# Side-chain swaps in a minibinder for a SnoaL-like protein

The target is a SnoaL-like domain-containing protein from the Hyaloscypha hepaticicola/Rhizoscyphus ericae species complex.

Target sequence: MASANSQTLEAMWEYLSTLNSSSPDSAIHTYTQFFTPTATADLSGMNQPPATSHDTLAAALKALLTYYGHLERKVIAHVEGEEGSVVNAMENRLLIAGEVVEGFKECEVVRFEEGKIKEYLLYCDPAPILAVFAKKAGANT

Starting binder: GSAWKEGDEPDIDVLSKRIEGDKTVYLLRIPKSPNTVYMVLIEDKKTGVSANIFLTEAEAKAYLAQ

Modelled complex:
Amino acid sequence: MASANSQTLEAMWEYLSTLNSSSPDSAIHTYTQFFTPTATADLSGMNQPPATSHDTLAAALKALLTYYGHLERKVIAHVEGEEGSVVNAMENRLLIAGEVVEGFKECEVVRFEEGKIKEYLLYCDPAPILAVFAKKAGANT
Amino acid sequence: GSAWKEGDEPDIDVLSKRIEGDKTVYLLRIPKSPNTVYMVLIEDKKTGVSANIFLTEAEAKAYLAQ
């Protein structure tokens, strides 16, 4: 099933595209409702401990939104697994600290419980994102 | 529609920069209302670029002190 769980994941991404660094706390906490109360989530795929509650998930999203914008999501491979799990390989268009990063490759591995996300894993090579920060850091010194 | 648009640029403040052999280590502040995050960015000539993100300056500075 493309699949109530897949539809939930797509709805989560569509909702995320409406958020930015100016979004109120209530909008951030609405994002957490896609997840079970004890879900584990790695939203960045970078050296951070995963979120493990709605409160830490909200904090992780707020931190991400200081520099990260989602401009376009393109799923290039979709797999549904055991117990309604979903894997999407994506090539995304991002806005990172004001610069467009095209074709950013990432893979999400998502497990569900009762129609909500129980575990969200994100795998990527962060180098294109870090290159933006390195460029801006060098220019500002 | 997307709430993000080209030209939305957060400020990035370089709070410190130091060179430690093959590494250049930056402490960055990314202020964006209502949030601020801190990033330790390391450019290493041998291994490439890495980063760690913190919610407070104190945590970032403690990481740098290791």
């Amino acid at each position: 099933m493309a699949s109530a769980n897949s539809q939930t994941l797509e709805a989560m991404w569509e909702y995320l595209s409406t958020l930015n660094s100016s979004s109120p706390d209530s909008a951030i906490h609405t994002y957490t409702q896609f997840f079970t109360p004890t879900a584990t989530a790695d939203l960045s795929g970078m050296n951070q401990p995963p979120a493990t509650s709605h409160d830490t998930l909200a904090a992780a999203l707020k931190a991400l939104l200081t520099y990260y914008g989602h401009l376009e999501r393109k799923v290039i491979a979709h797999v549904e697994g055991e117990e309604g799990s979903v894997v999407n390989a994506m090539e995304n268009r991002l806005l990172i600290a004001g610069e467009v990063v095209e074709g950013f490759k990432e893979c999400e591995v998502v497990r569900f419980e009762e129609g909500k996300i129980k575990e969200y894993l994100l795998y990527c090579d962060p180098a294109p994102i870090l290159a933006v920060f390195a460029k801006k850091a060098g220019a500002n010194t | 529609g997307s709430a993000w648009k080209e030209g939305d640029e957060p400020d990035i403040d370089v709070l410190s920069k130091r060179i430690e052999g093959d590494k250049t280590v930056y402490l960055l502040r990314i202020p964006k209302s209502p949030n601020t995050v801190y990033m330790v960015l390391i450019e290493d000539k041998k291994t490439g670029v890495s980063a760690n993100i913190f919610l407070t300056e104190a945590e970032a500075k403690a990481y740098l002190a290791q």

All structures and binding effects here are predicted rather than measured, and they may be mistaken.

1. The binder swap Y26Q scores about level with the starting design, which remains the template, the best design so far. In the binder's second strand, the Y26 ring lies against target A137 and T141, whereas glutamine only grazes A137. Elsewhere, the binder gains packing on target L130 and A63 but loses some on N140 and K62, along with the salt bridge from binder E6 to target R93. These changes may roughly cancel.

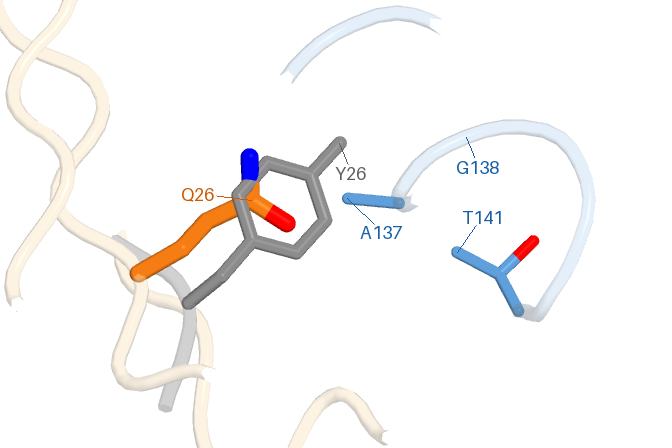
Y26Q beside target A137, G138 and T141, with the old side chain in gray, the new one in orange and target residues in blue. The close-ups each come from a single predicted structure, whose polar contacts are dashed; some don't hold up in repeat predictions, and the text doesn't count them.

2. With S33D, the modelled interface is essentially unchanged, and the template stays. This binder loop position only brushes target S21, as either serine or aspartate, so the added charge probably has little to act on. Binder A3 gains a backbone hydrogen bond to target N20, with no evident benefit.

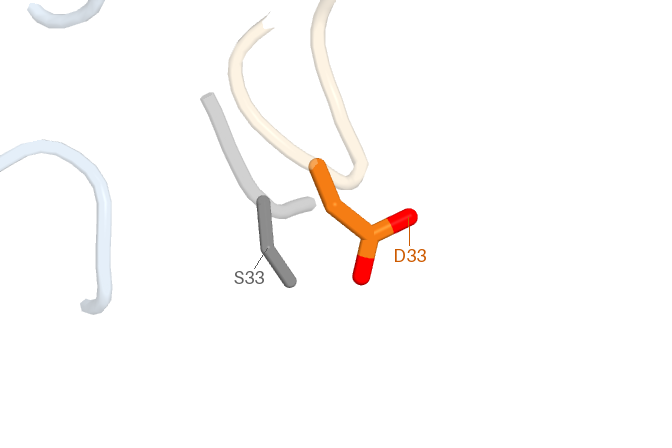
S33D, with no target residue near enough to be drawn.

3. S50Q leaves the binder about as likely to bind, by the model, and is not adopted. In the binder's fourth strand, serine and the longer glutamine both make only glancing contact with target L130. The neighbouring binder A51 loses its backbone hydrogen bond to target N47 at no apparent net cost.

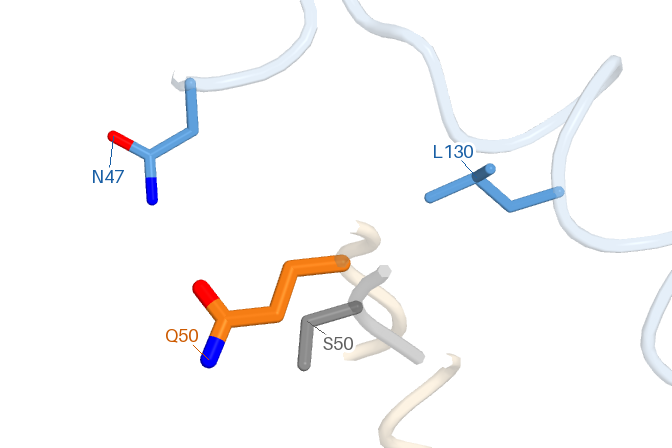
S50Q near target N47 and L130.

4. The I12A variant scores below the template. In the binder's first strand, I12 packs against target F133 and K136 while its backbone hydrogen-bonds to N140. With alanine, the model cannot place the binder reliably. A methyl group probably falls short of the aromatic ring and the lysine's hydrocarbon stem, both natural partners for isoleucine.

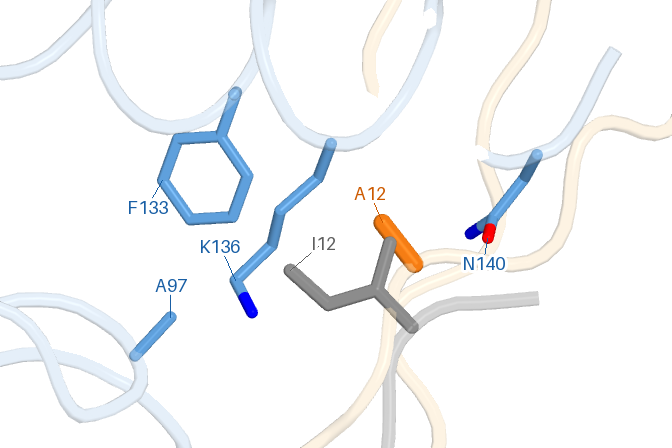
I12A with target A97, F133, K136 and N140.

5. D8I makes no appreciable difference to the modelled interface and is set aside. Binder D8, in the N-terminal loop, forms a main-chain hydrogen bond with target G98, while isoleucine merely skims L95 and G98. Binder E6 also loses its hold on target R93 and V100, but binder L28 gains packing on target F133, which may compensate.

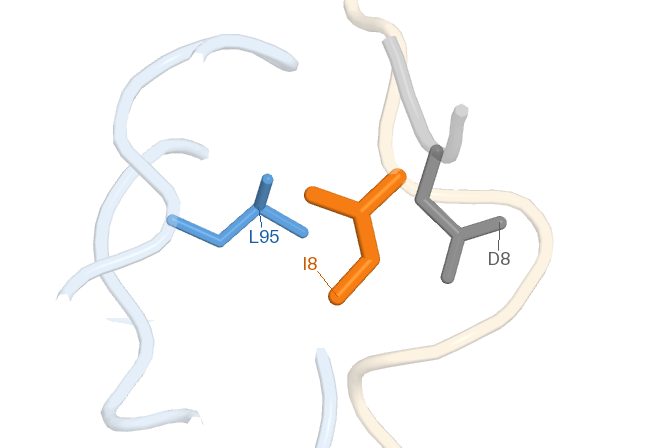
D8I beside target L95.

6. With A51S, the modelled interface improves, and this variant becomes the template. In the binder's fourth strand, serine does what alanine did, packing on target L130 and hydrogen-bonding through its backbone to target N47. Binder K32 meanwhile loses contact with target S21. The hydroxyl has no evident new partner, so the contacts do not explain the gain.

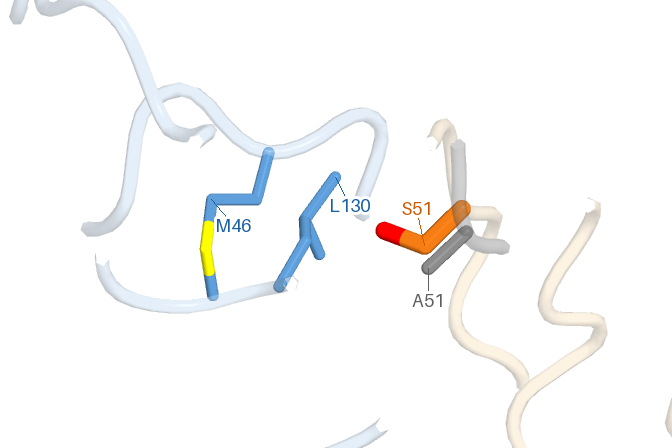
A51S with target M46 and L130.

7. I12D makes the binder far less likely to bind, by the model, and is discarded. Isoleucine's packing on target F133 and K136 gives way to a complex with no dependable arrangement. Aspartate might seem a partner for the lysine, but it probably removes a nonpolar contact while putting a charge beside the phenylalanine, where shedding water is costly.

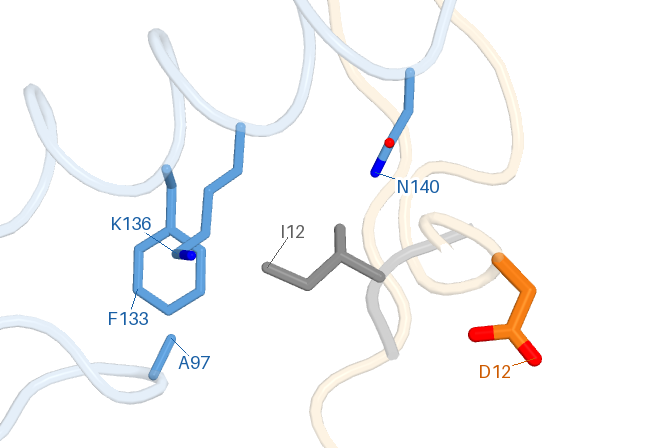
I12D laid onto the earlier design's pose, with target A97, F133, K136 and N140.

8. Under E43D, the modelled interface deteriorates, so glutamate stays. From the binder's third strand, E43 rests against target A134, which aspartate scarcely reaches. The two acids carry the same charge, suggesting that glutamate's extra methylene matters for spanning the gap.

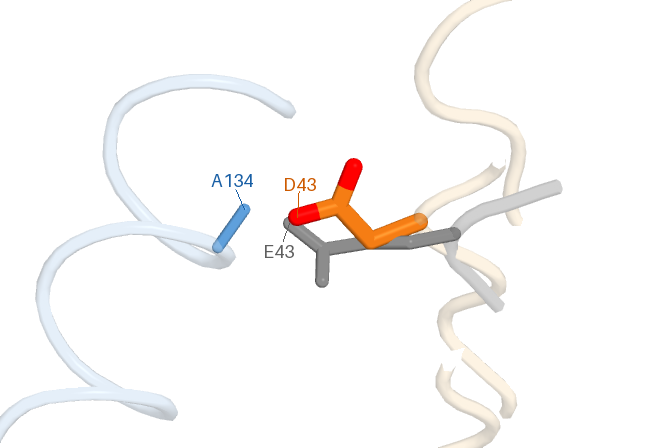
E43D beside target A134.

9. Y26A scores below the template and is dropped. Binder Y26 packs on target A137 in this template, and with alanine the binder's position becomes uncertain. Glutamine was tolerated in the starting design, so the ring itself may be dispensable, provided the side chain has more length or bulk than a methyl group.

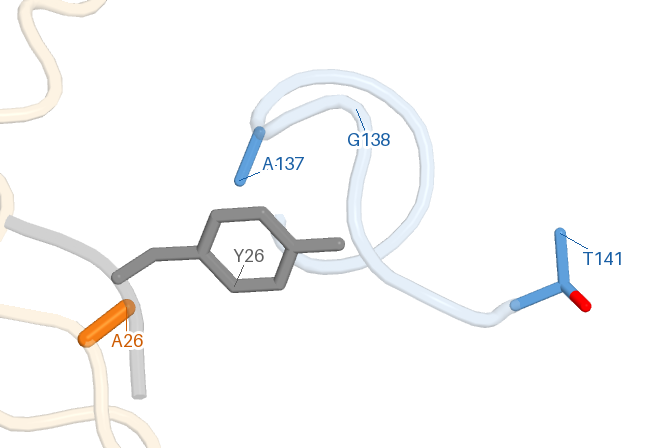
Y26A with target A137, G138 and T141.

10. The N35L variant scores far below the template, which is retained. In the binder's third strand, N35 lies against K62 and T66 on a target helix, and leucine yields no trustworthy placement. The two side chains are similar in size, so the loss may reflect a need for a polar amide beside these polar neighbours, or for the local backbone shape that asparagine allows.

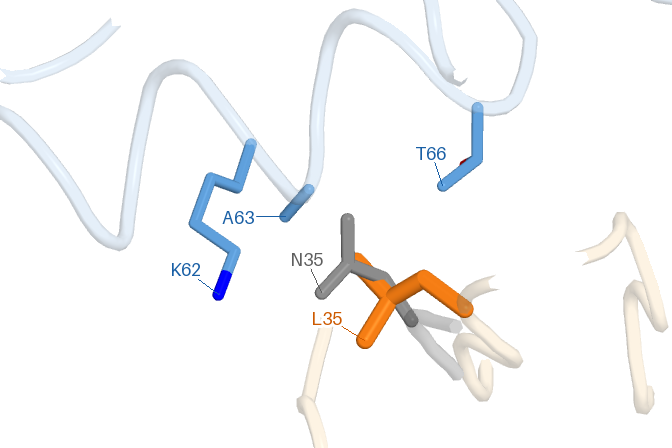
N35L with target K62, A63 and T66.

11. With V37P, the modelled interface deteriorates sharply, and the swap is rejected. Binder V37, also in the third strand, packs on target A63 and Y67, while the proline variant finds no settled position. Valine favors strands, whereas proline lacks a backbone NH and restricts the chain, so it may distort the binder's sheet as well as forfeit this packing.

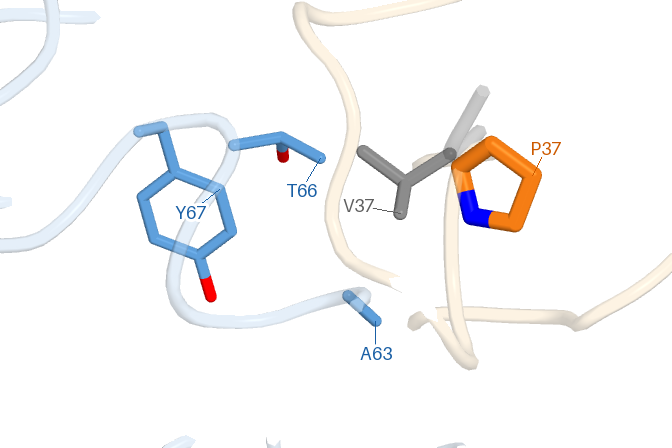
V37P laid onto the earlier design's pose, with target A63, T66 and Y67.

12. By the model, V37L is less likely to bind than the template, so valine stays. Leucine keeps the contact with target Y67 but loses the one with A63. Nonpolar character alone thus seems insufficient. A compact side chain that branches near the backbone probably fits both residues better.

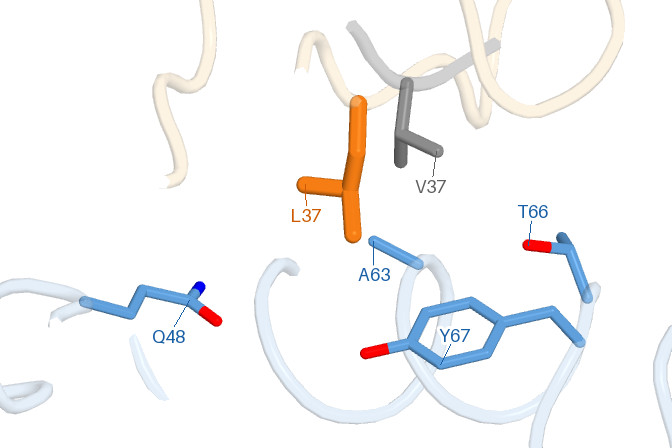
V37L with target Q48, A63, T66 and Y67.

13. N52M scores below the template and is not kept. In the binder's fourth strand, N52 hardly meets target N47, while methionine packs against it. Binder A3 and W4 also gain contacts with target N20, but binder V37 loses its packing on target Y67. That nonpolar contact may be worth more than the additions, though the cause is uncertain.

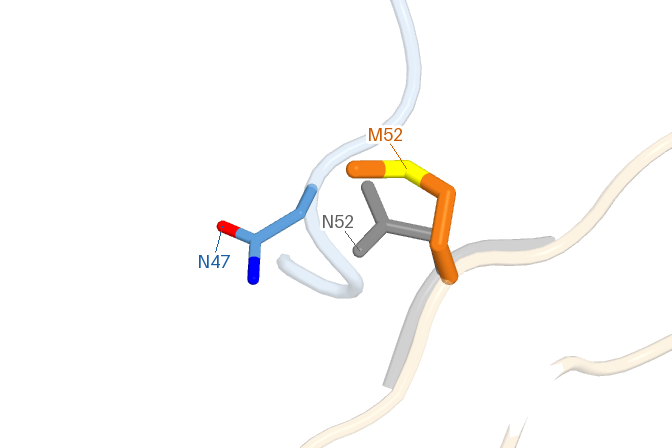
N52M beside target N47.

14. The modelled interface deteriorates greatly with I12Y, leaving the template in place. Tyrosine could in principle stack on target F133, yet the model offers no convincing complex to replace the one in which isoleucine meets F133 and K136. The ring may be too large or rigid for the space. Given the alanine and aspartate results, the site appears to select for both shape and nonpolar character.

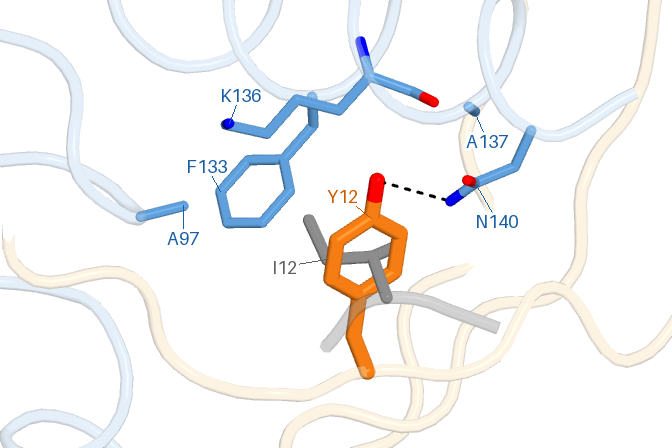
I12Y with target A97, F133, K136, A137 and N140.

15. The S50T variant is less likely to bind, by the model, and is set aside. Threonine, like serine, makes only marginal contact with target L130, and binder K32 even gains packing on target S21 and T66. The contacts do not account for the decline. Size alone is an unlikely cause, since the larger glutamine was neutral on the earlier template.

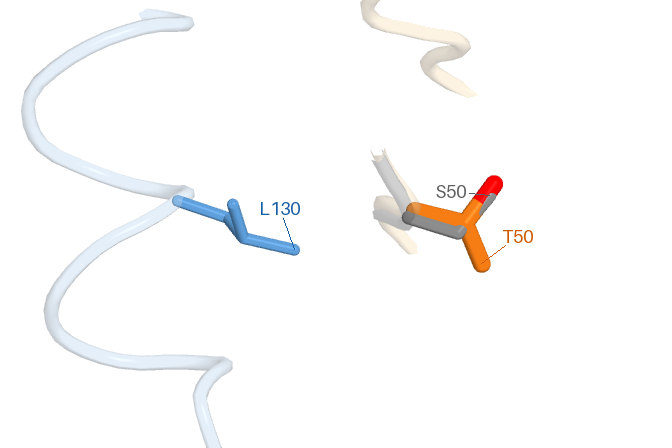
S50T beside target L130.

16. I53V scores below the template, so isoleucine is retained. In the binder's fourth strand, I53 packs on M46 and Q48 in a target loop, whereas valine just brushes Q48 and Y67. Both side chains are nonpolar and suit a strand, which points to isoleucine's extra carbon as the source of the needed reach.

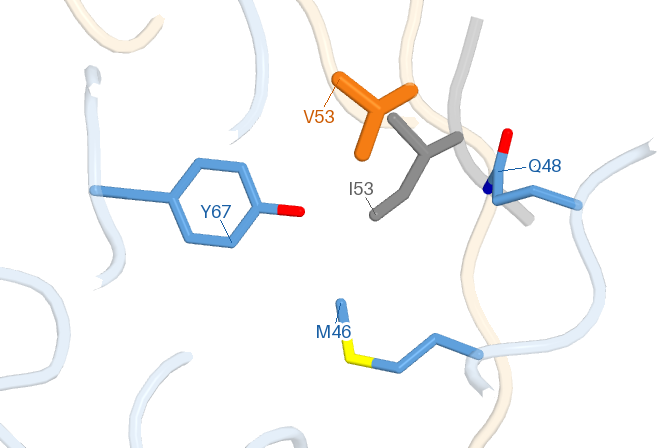
I53V with target M46, Q48 and Y67.

17. M39L is much less likely to bind, by the model, and is discarded. Binder M39 extends from the third strand onto target F133, and with leucine the binding arrangement is no longer well defined. Methionine's flexible, unbranched chain and polarizable sulfur suit an aromatic ring. Leucine's shorter, forked shape may be unable to make the same approach.

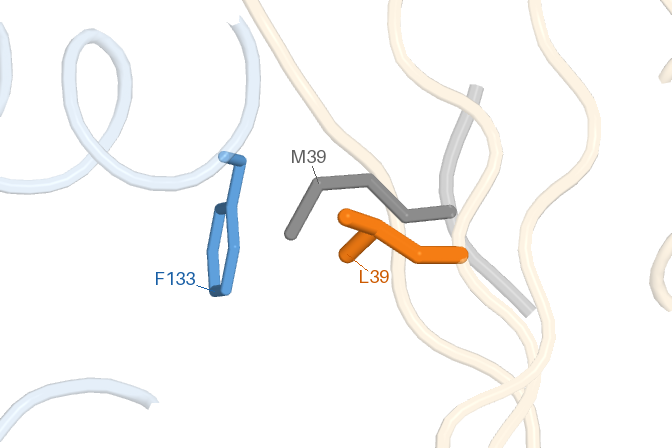
M39L beside target F133.

18. With I12S, the variant scores far below the template and is dropped. Small, polar serine replaces the side chain that packs on target F133 and K136, and the predicted placement again becomes unreliable. Serine, like the other replacements, could still offer its backbone to target N140, so the shared problem is probably the loss of isoleucine's nonpolar fit.

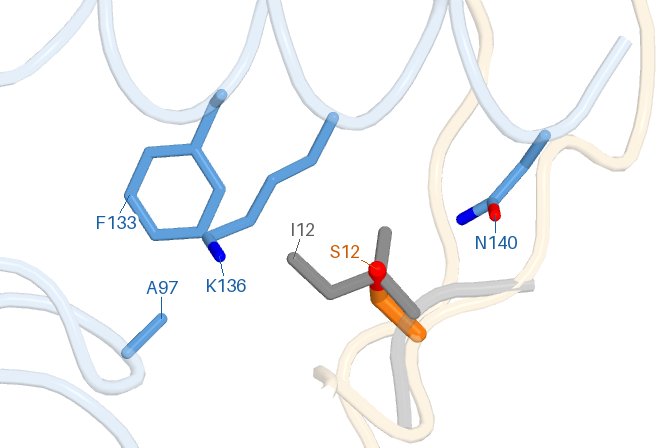
I12S with target A97, F133, K136 and N140.

19. With P31T, the modelled interface improves greatly, and the variant becomes the template. In the binder's second strand, P31 has no consistent contact with the target, and threonine only grazes target T66. The larger changes are nearby: binder L28 gains packing on target F133 and binder K32 on target S21 and T66, while binder I30 loses target Y67. Replacing proline restores a backbone NH and may let the strand settle into a better shape. Similar contacts arose in D8I and S50T without benefit, so they are unlikely to be the whole explanation.

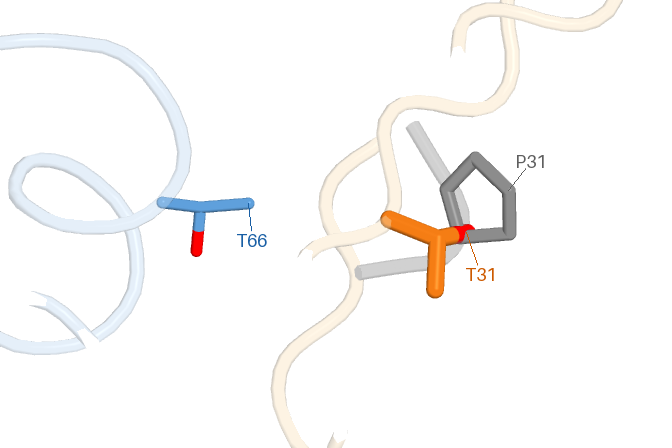
P31T beside target T66.

The best design overall carries A51S and P31T. It scores far above the starting design, and its interface is predicted with confidence.

Final binder: GSAWKEGDEPDIDVLSKRIEGDKTVYLLRITKSPNTVYMVLIEDKKTGVSSNIFLTEAEAKAYLAQ

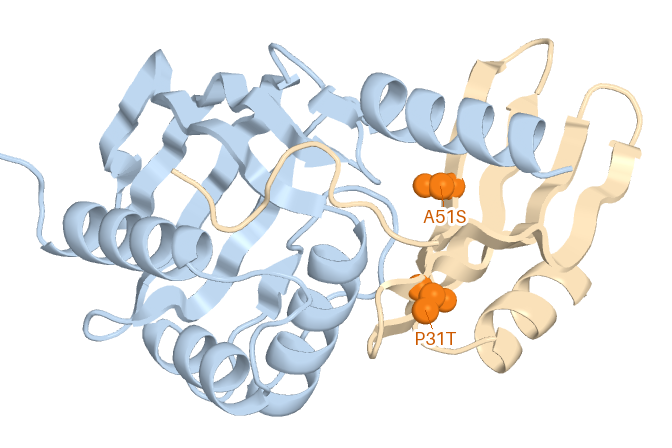
The final complex, with the target in pale blue, the binder in pale orange and the side chains changed by P31T and A51S as orange spheres.

The predictions favor a binder whose strands lay closely fitted nonpolar side chains against the target's helices. Target F133 is central, meeting binder I12, L28, I30, M39 and L41. Of these, the tested positions prefer isoleucine at 12 and methionine at 39. Binder E43 appears to need its length to reach target A134, and position 26, beside target A137, accepts tyrosine or glutamine but fares worse with alanine.

Along the target helix bearing K62, A63, T66 and Y67, the model favors compact valine at binder position 37 and polar asparagine at 35, which in the final design also hydrogen-bonds to the backbone of target S21. At the target loop from M46 to Q48, it favors isoleucine at binder position 53, asparagine over methionine at 52 and serine over alanine at 51. The backbones of binder S51 and I53 hydrogen-bond to target N47. Binder W4 also packs broadly on target L65 through G69 and on L95, although no swap tests its importance.

The predictions argue against small, polar or bulky aromatic replacements at binder position 12, against proline at strand positions 31 and 37, and against threonine at 50. They also discourage the seemingly conservative swaps M39L, V37L, I53V and E43D, which suggests that this target wants the right length and branching as much as the right chemical class.